A minibinder for the ethanolamine utilization protein EutN

The target is EutN, a shell protein of the bacterial compartment in which ethanolamine is broken down.

Target sequence: MVIGRLIGSIWATNKYEELDGMKLMRVEVLTGIDAGKQIVCIDTISAGMGERVLVTTGSSAYQFVRERFQKNAPVDAVIVGIIDEDVSL

Starting binder, 90 residues: SRSNAIDALFTLIRQMIKASESYKRELEDIAGKSKNSKEVAENLRKLLTKFLIKHIRMASDEAARAFARLLFNLISYKDIANTLKKALAQ

Modelled complex:
Amino acid sequence: MVIGRLIGSIWATNKYEELDGMKLMRVEVLTGIDAGKQIVCIDTISAGMGERVLVTTGSSAYQFVRERFQKNAPVDAVIVGIIDEDVSL
Amino acid sequence: SRSNAIDALFTLIRQMIKASESYKRELEDIAGKSKNSKEVAENLRKLLTKFLIKHIRMASDEAARAFARLLFNLISYKDIANTLKKALAQ
């Protein structure tokens, strides 16, 4: 689980059926030991460029997709929420 | 990792405190009035879920509940209680 900033989209051919219709986004991590690193996230909520996002990672990303979408997708990070600009970090 | 989950929880508690005095008071009550670390974790998860639904643009209410449950499953009750105390001491 991290908080990050959406810094770009990734145009790539998705080879996994379980991910059809999901966008790939580049996120800069803002919190925790991985702060400053960039990760690739699945966007399920159409986050805007530069928005702050809540990201589930690793096994929690698998569990989130399984529980929410009833899919066993090979996901490592999922955007699950957008933090409004007026909510201070 | 667990370290990332603790830092995410700390950050979210700080945002709750900054969002309103009402959230700050509820967080203080949880820290001061809960019987043990398990009760702290249960009460904090409920309050965080309420905060996510109201103040964070989540995919759905079910997504907010799932996020809070999964976050708290990564962190021990003791570490949750300590994180709350630490966030309130700021």

The site on EutN combines strand residues such as Glu51, Leu54 and Val80 to Ile83, a helical face from Ser60 to Arg68, and loops at Met1, Thr31 to Asp34 and the C terminus. Nothing here is measured: all structures and effects on binding are computed predictions. Each round alters the incumbent, the best design so far, and replacements are carried forward only where stated.

1. Methionine goes in place of Ala63, in helix 4 of a starting binder that has no reliable placement on the target. With this replacement, binding is predicted to stay about the same. The variant cannot be placed either, so no contacts explain the result.

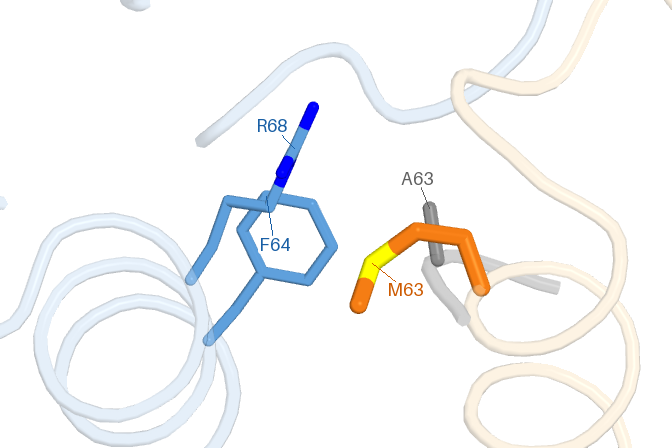
Methionine in place of Ala63 near target Phe64 and Arg68, with the old side chain gray, the new one orange and target residues blue. Only one of the repeated predictions is pictured each time, with dashes for its possible hydrogen bonds; the text follows the consensus of the predictions, so the two can differ.

2. Helix 4 takes glycine in place of Ala63 and methionine in place of Leu70, neither having defined contacts. The modelled interface is likely worse than the incumbent's. The placement remains uncertain; glycine may loosen the helix, but the two effects cannot be separated.

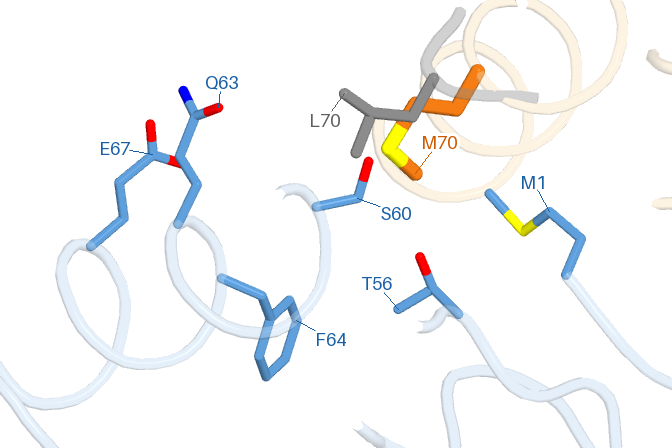
Methionine in place of Leu70, near target Ser60, Gln63 and Phe64.

3. Glutamate goes in place of Leu74, another helix 4 residue without assignable partners. Compared with the incumbent, it produces far tighter predicted binding and is kept. The binder now docks clearly, with Glu74 hydrogen bonded to target Ser60 and the Met1 backbone. These bonds, impossible for a leucine side chain, probably fix its position.

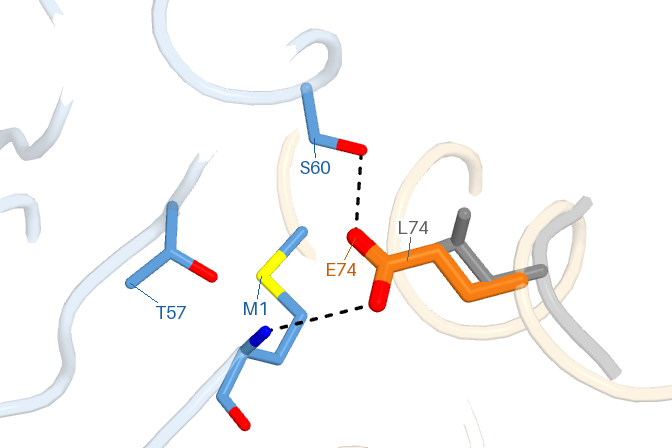
Glutamate in place of Leu74, near target Met1, Thr57 and Ser60.

4. Glutamine goes in place of Asn4, and methionine in place of Glu74. Asn4, in helix 1, lies against target Val2 and hydrogen bonds to Ile33 and Asp34; Glu74 bonds to target Met1 and Ser60. The computed verdict is strongly detrimental. Clear docking disappears, plausibly because both polar attachments are disturbed, though neither can be singled out.

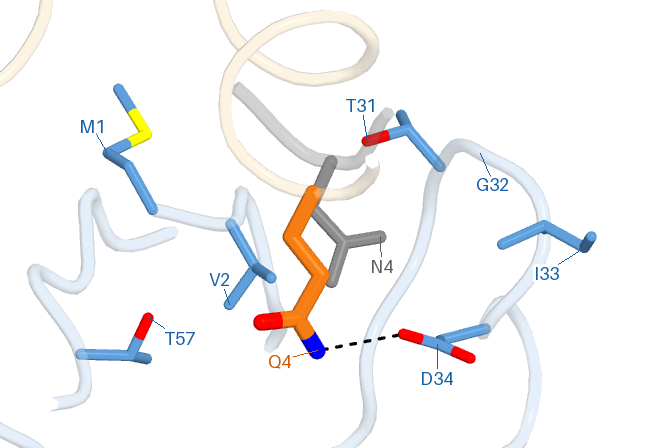
Glutamine in place of Asn4, near target Val2, Ile33 and Asp34.

5. Leucine goes in place of Phe67, which rests on target Met1, Leu54, Thr56 and Val80 from helix 4. If it is introduced, binding is expected to weaken. Leucine misses Thr56, and binder Arg57 loses its salt bridge to target Asp84. The larger ring seems to fill this mostly nonpolar patch better.

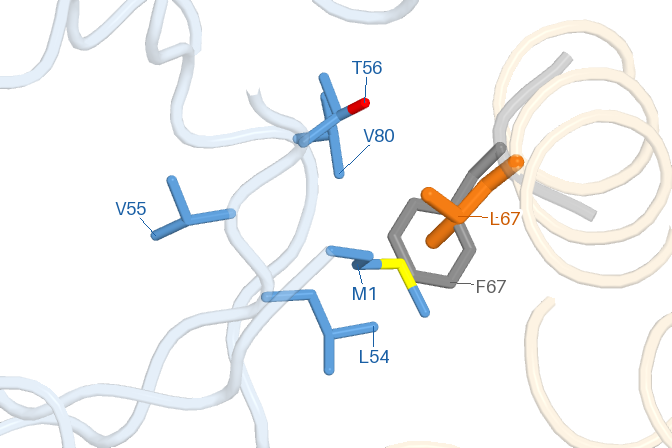
Leucine in place of Phe67, near target Met1, Leu54, Thr56 and Val80.

6. Helix 1 takes glutamate in place of Ala8, which touches target Met1. The predicted interface is likely worse than the incumbent's. Glutamate adds a hydrogen bond to the Met1 backbone, but binder Asn4 loses its contact with target Val2 and its bonds to Ile33 and the Asp34 side chain. Accommodating glutamate apparently shifts the helix.

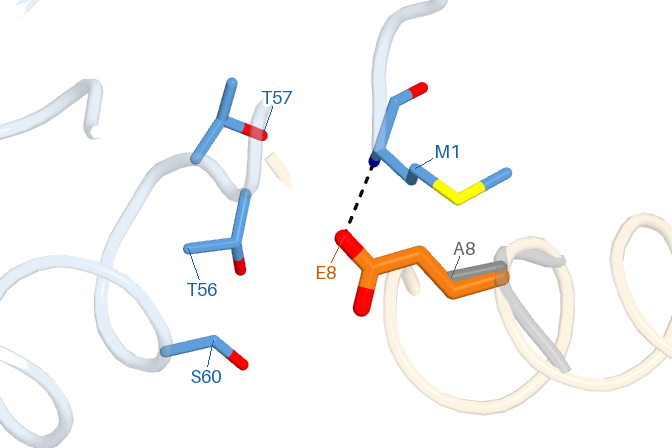
Glutamate in place of Ala8, near target Met1, Thr56 and Ser60, with the old binder laid onto the new pose.

7. Tryptophan goes in place of Arg57, a loop residue that forms salt bridges with target Glu51 and Asp84 and meets Ile82 through packing and a backbone hydrogen bond. Against the incumbent, it gives far looser predicted binding. No dependable arrangement remains, perhaps because the bulky indole suits this partly charged spot poorly.

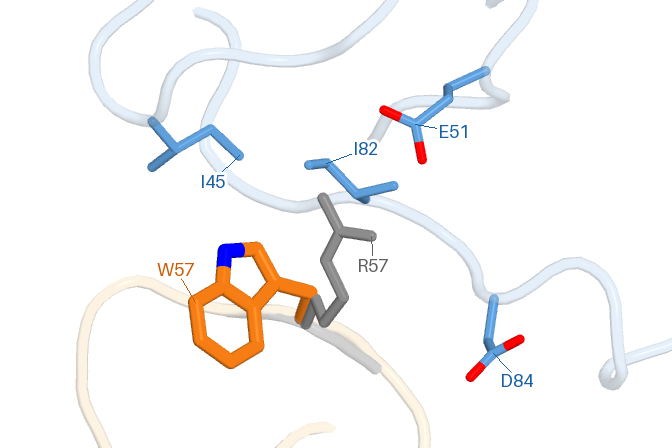
Tryptophan in place of Arg57, near target Glu51, Ile82 and Asp84.

8. Tryptophan goes in place of Glu74, the helix 4 partner of target Met1 and Ser60. The replacement is predicted to be detrimental. A hydrogen bond to Ser60 survives, but that to Met1 is lost, and binder Phe67 leaves target Thr56. The indole appears to do only part of the carboxylate's work.

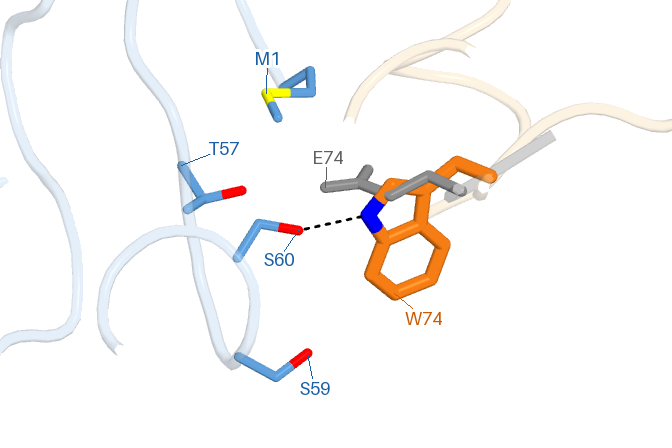
Tryptophan in place of Glu74, near target Met1 and Ser60.

9. Isoleucine goes in place of Asn4, which bonds to target Ile33 and Asp34, and leucine in place of Ala63, which touches target Phe64. If both are introduced, binding is predicted to weaken greatly. The binder has no settled position. Lost hydrogen bonds or crowding at Phe64 could each be responsible.

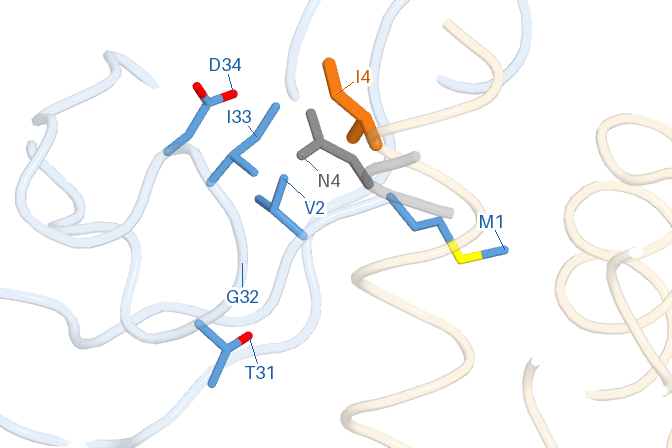
Isoleucine in place of Asn4, near target Val2, Ile33 and Asp34.

10. Lysine alone goes in place of Asn4, beside target Val2, Ile33 and Asp34. The computed interface is likely far worse than the incumbent's. Docking becomes uncertain despite a charge complementary to Asp34, suggesting that this target loop needs the short reach and bonding geometry of asparagine.

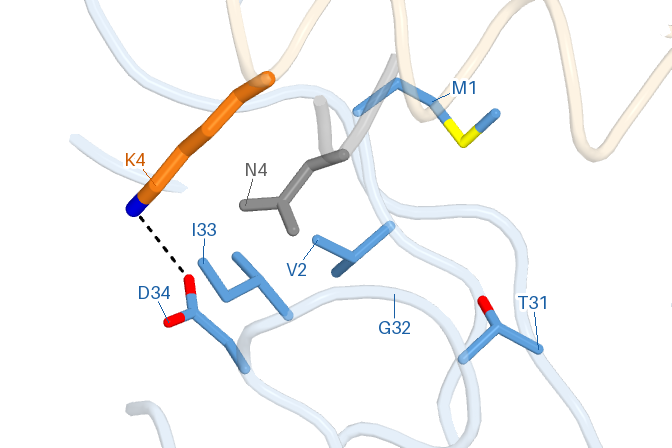
Lysine in place of Asn4, near target Val2, Ile33 and Asp34.

11. Leucine goes in place of Arg57, the loop partner of target Glu51, Ile82 and Asp84. Relative to the incumbent, it produces much looser modelled binding. The binder can no longer be placed reliably. A purely nonpolar side chain probably has too little to offer the two carboxylates.

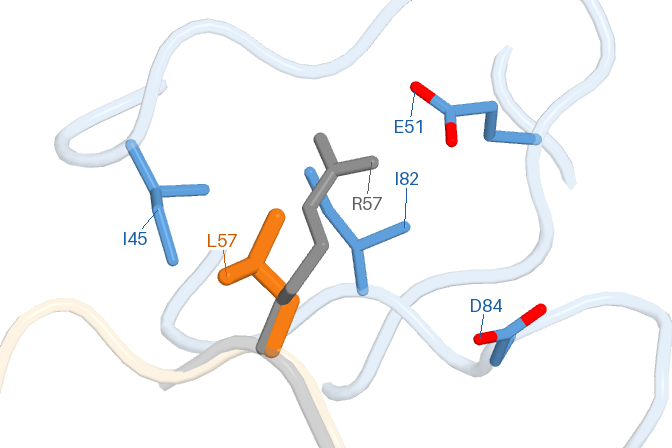
Leucine in place of Arg57, near target Glu51, Ile82 and Asp84.

12. Helix 1 takes alanine in place of Gln15, which only grazes target Leu89. The predicted verdict is strongly beneficial, and the variant becomes the incumbent. Alanine itself makes little contact, but binder Thr11 now meets target Leu89, while binder Lys18 lies against Ser88 and hydrogen bonds to the Leu89 backbone. Removing bulk seemingly lets the target's tail settle against the helix.

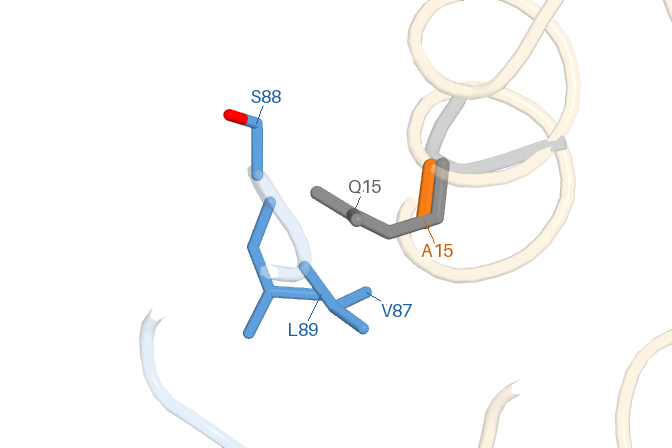
Alanine in place of Gln15, near target Val87, Ser88 and Leu89.

13. Methionine goes in place of Ser3, which brushes target Ile33 from helix 1, and isoleucine in place of Ala66, which touches target Phe64 from helix 4. With both introduced, binding is expected to improve, and both are kept. Met3 now packs against Ile33, and Ile66 spans target Phe64, Glu67 and Arg68. Together they presumably outweigh the contacts lost at target Val80 and Gly81.

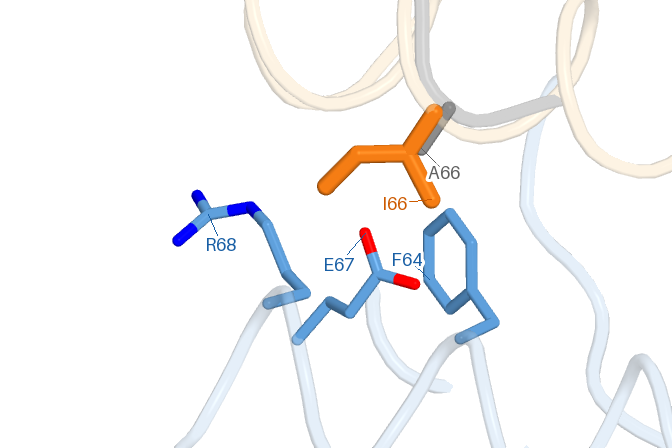
Isoleucine in place of Ala66, near target Phe64, Glu67 and Arg68.

14. Lysine goes in place of Ala15, which lightly touches the target's last three residues. The modelled interface is likely worse than the incumbent's. Lysine reaches target Ile83 but approaches the positive Arg52, and helix 1 loses packing with target Ile3, Thr31 and Leu89. Repulsion and bulk probably cost more than new contacts elsewhere return.

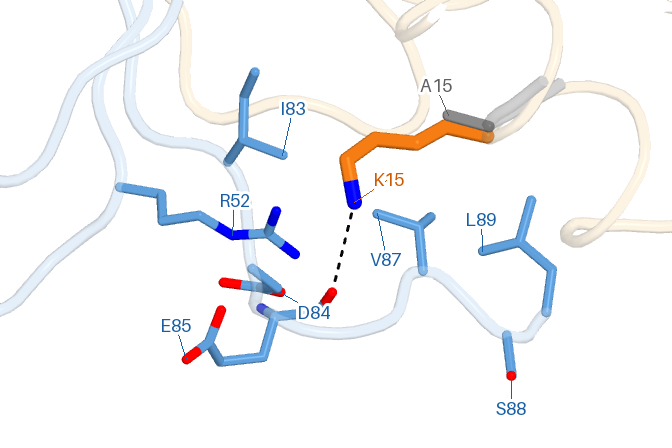
Lysine in place of Ala15, near target Arg52, Ile83 and Leu89.

15. Helix 3 takes alanine in place of Phe51, which just reaches target Val87. Compared with the incumbent, it gives equivalent predicted binding. Alanine makes no lasting contact, and binder Ile56 exchanges target Val87 for Leu54. The ring seems to add little to the interface.

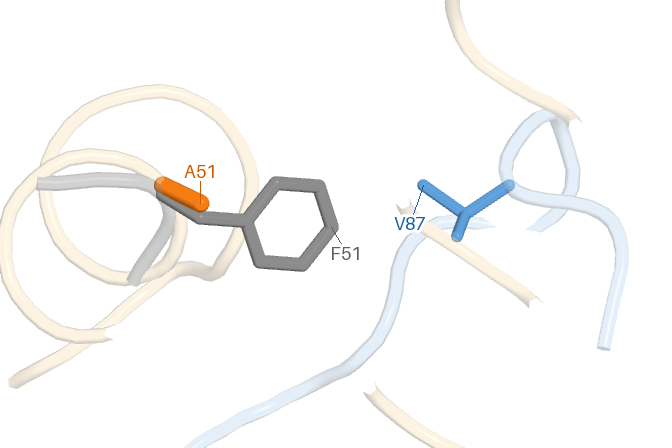
Alanine in place of Phe51, near target Val87.

16. Glycine goes in place of Leu70, which covers target Ser60, Gln63 and Phe64 from helix 4. The computed effect is detrimental. Glycine scarcely reaches the target; binder Ile66 also leaves target Arg68, and binder Arg69 loses its salt bridge to target Glu67. Despite gains elsewhere, lost packing and a more flexible helix are plausible causes.

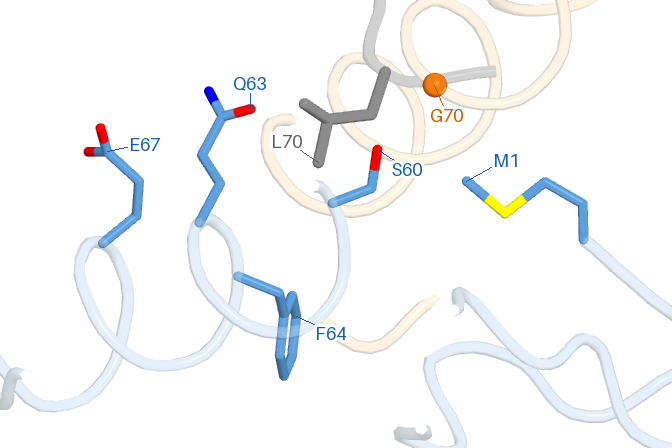
Glycine in place of Leu70, near target Ser60, Gln63 and Phe64.

17. Helix 4 takes tyrosine in place of Glu62, which skims target Glu67 and Arg68. If this replacement is made, binding is predicted to stay about the same. The ring lies against Arg68, but this apparently peripheral contact brings no clear advantage.

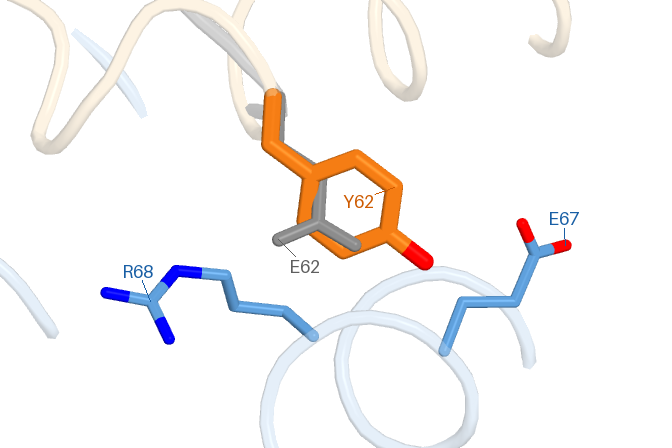
Tyrosine in place of Glu62, near target Glu67 and Arg68.

18. Histidine goes in place of Arg57, which bridges to target Glu51 and Asp84 and rests on Ile82. The predicted interface is likely equal to the incumbent's. Both salt bridges vanish, yet histidine packs against target Ile45 and Ile82 and preserves the backbone hydrogen bond. The bridges thus seem dispensable when a compact polar ring keeps the loop seated.

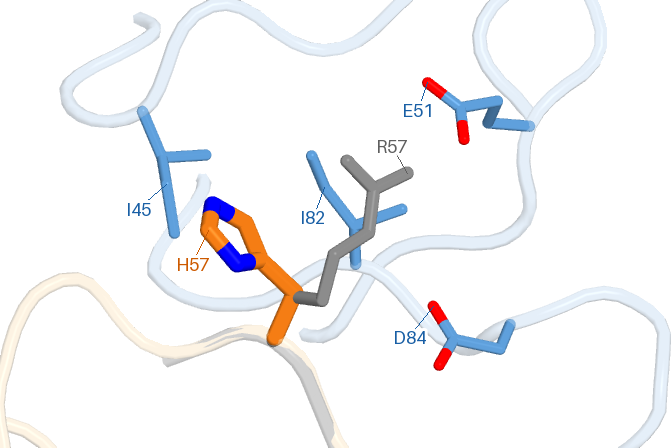
Histidine in place of Arg57, near target Ile45, Glu51, Ile82 and Asp84.

The best design is that of round 13, predicted to bind far better than the start. It carries methionine in place of Ser3, alanine in place of Gln15, isoleucine in place of Ala66 and glutamate in place of Leu74.

Final sequence: SRMNAIDALFTLIRAMIKASESYKRELEDIAGKSKNSKEVAENLRKLLTKFLIKHIRMASDEAARIFARLLFNEISYKDIANTLKKALAQ

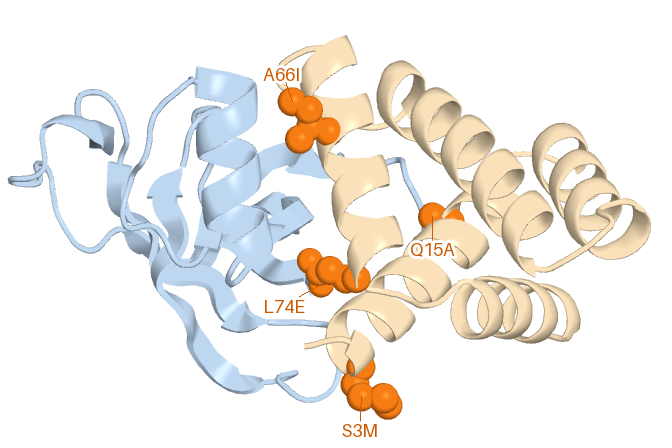
The final complex, with the target pale blue, the binder pale orange and side chains that differ from the start as orange spheres.

The predictions favor a binder that engages EutN through two helices and a loop. In helix 1, they favor asparagine at position 4 for the target's Ile33 and Asp34, and small residues at 8 and 15, beside the target's two termini. In helix 4, they favor glutamate at 74 for target Ser60, with Phe67 and Leu70 supplying nonpolar bulk. Larger hydrophobic residues at binder positions 3 and 66 help when introduced together. In the loop, position 57 takes arginine or histidine, with its backbone bonded to target Ile82, while positions 51 and 62 elsewhere tolerate the replacements tried. The predictions disfavor replacing Asn4, placing long charged side chains at 8 or 15, trimming 67 or 70, and putting leucine or tryptophan at 57 or 74.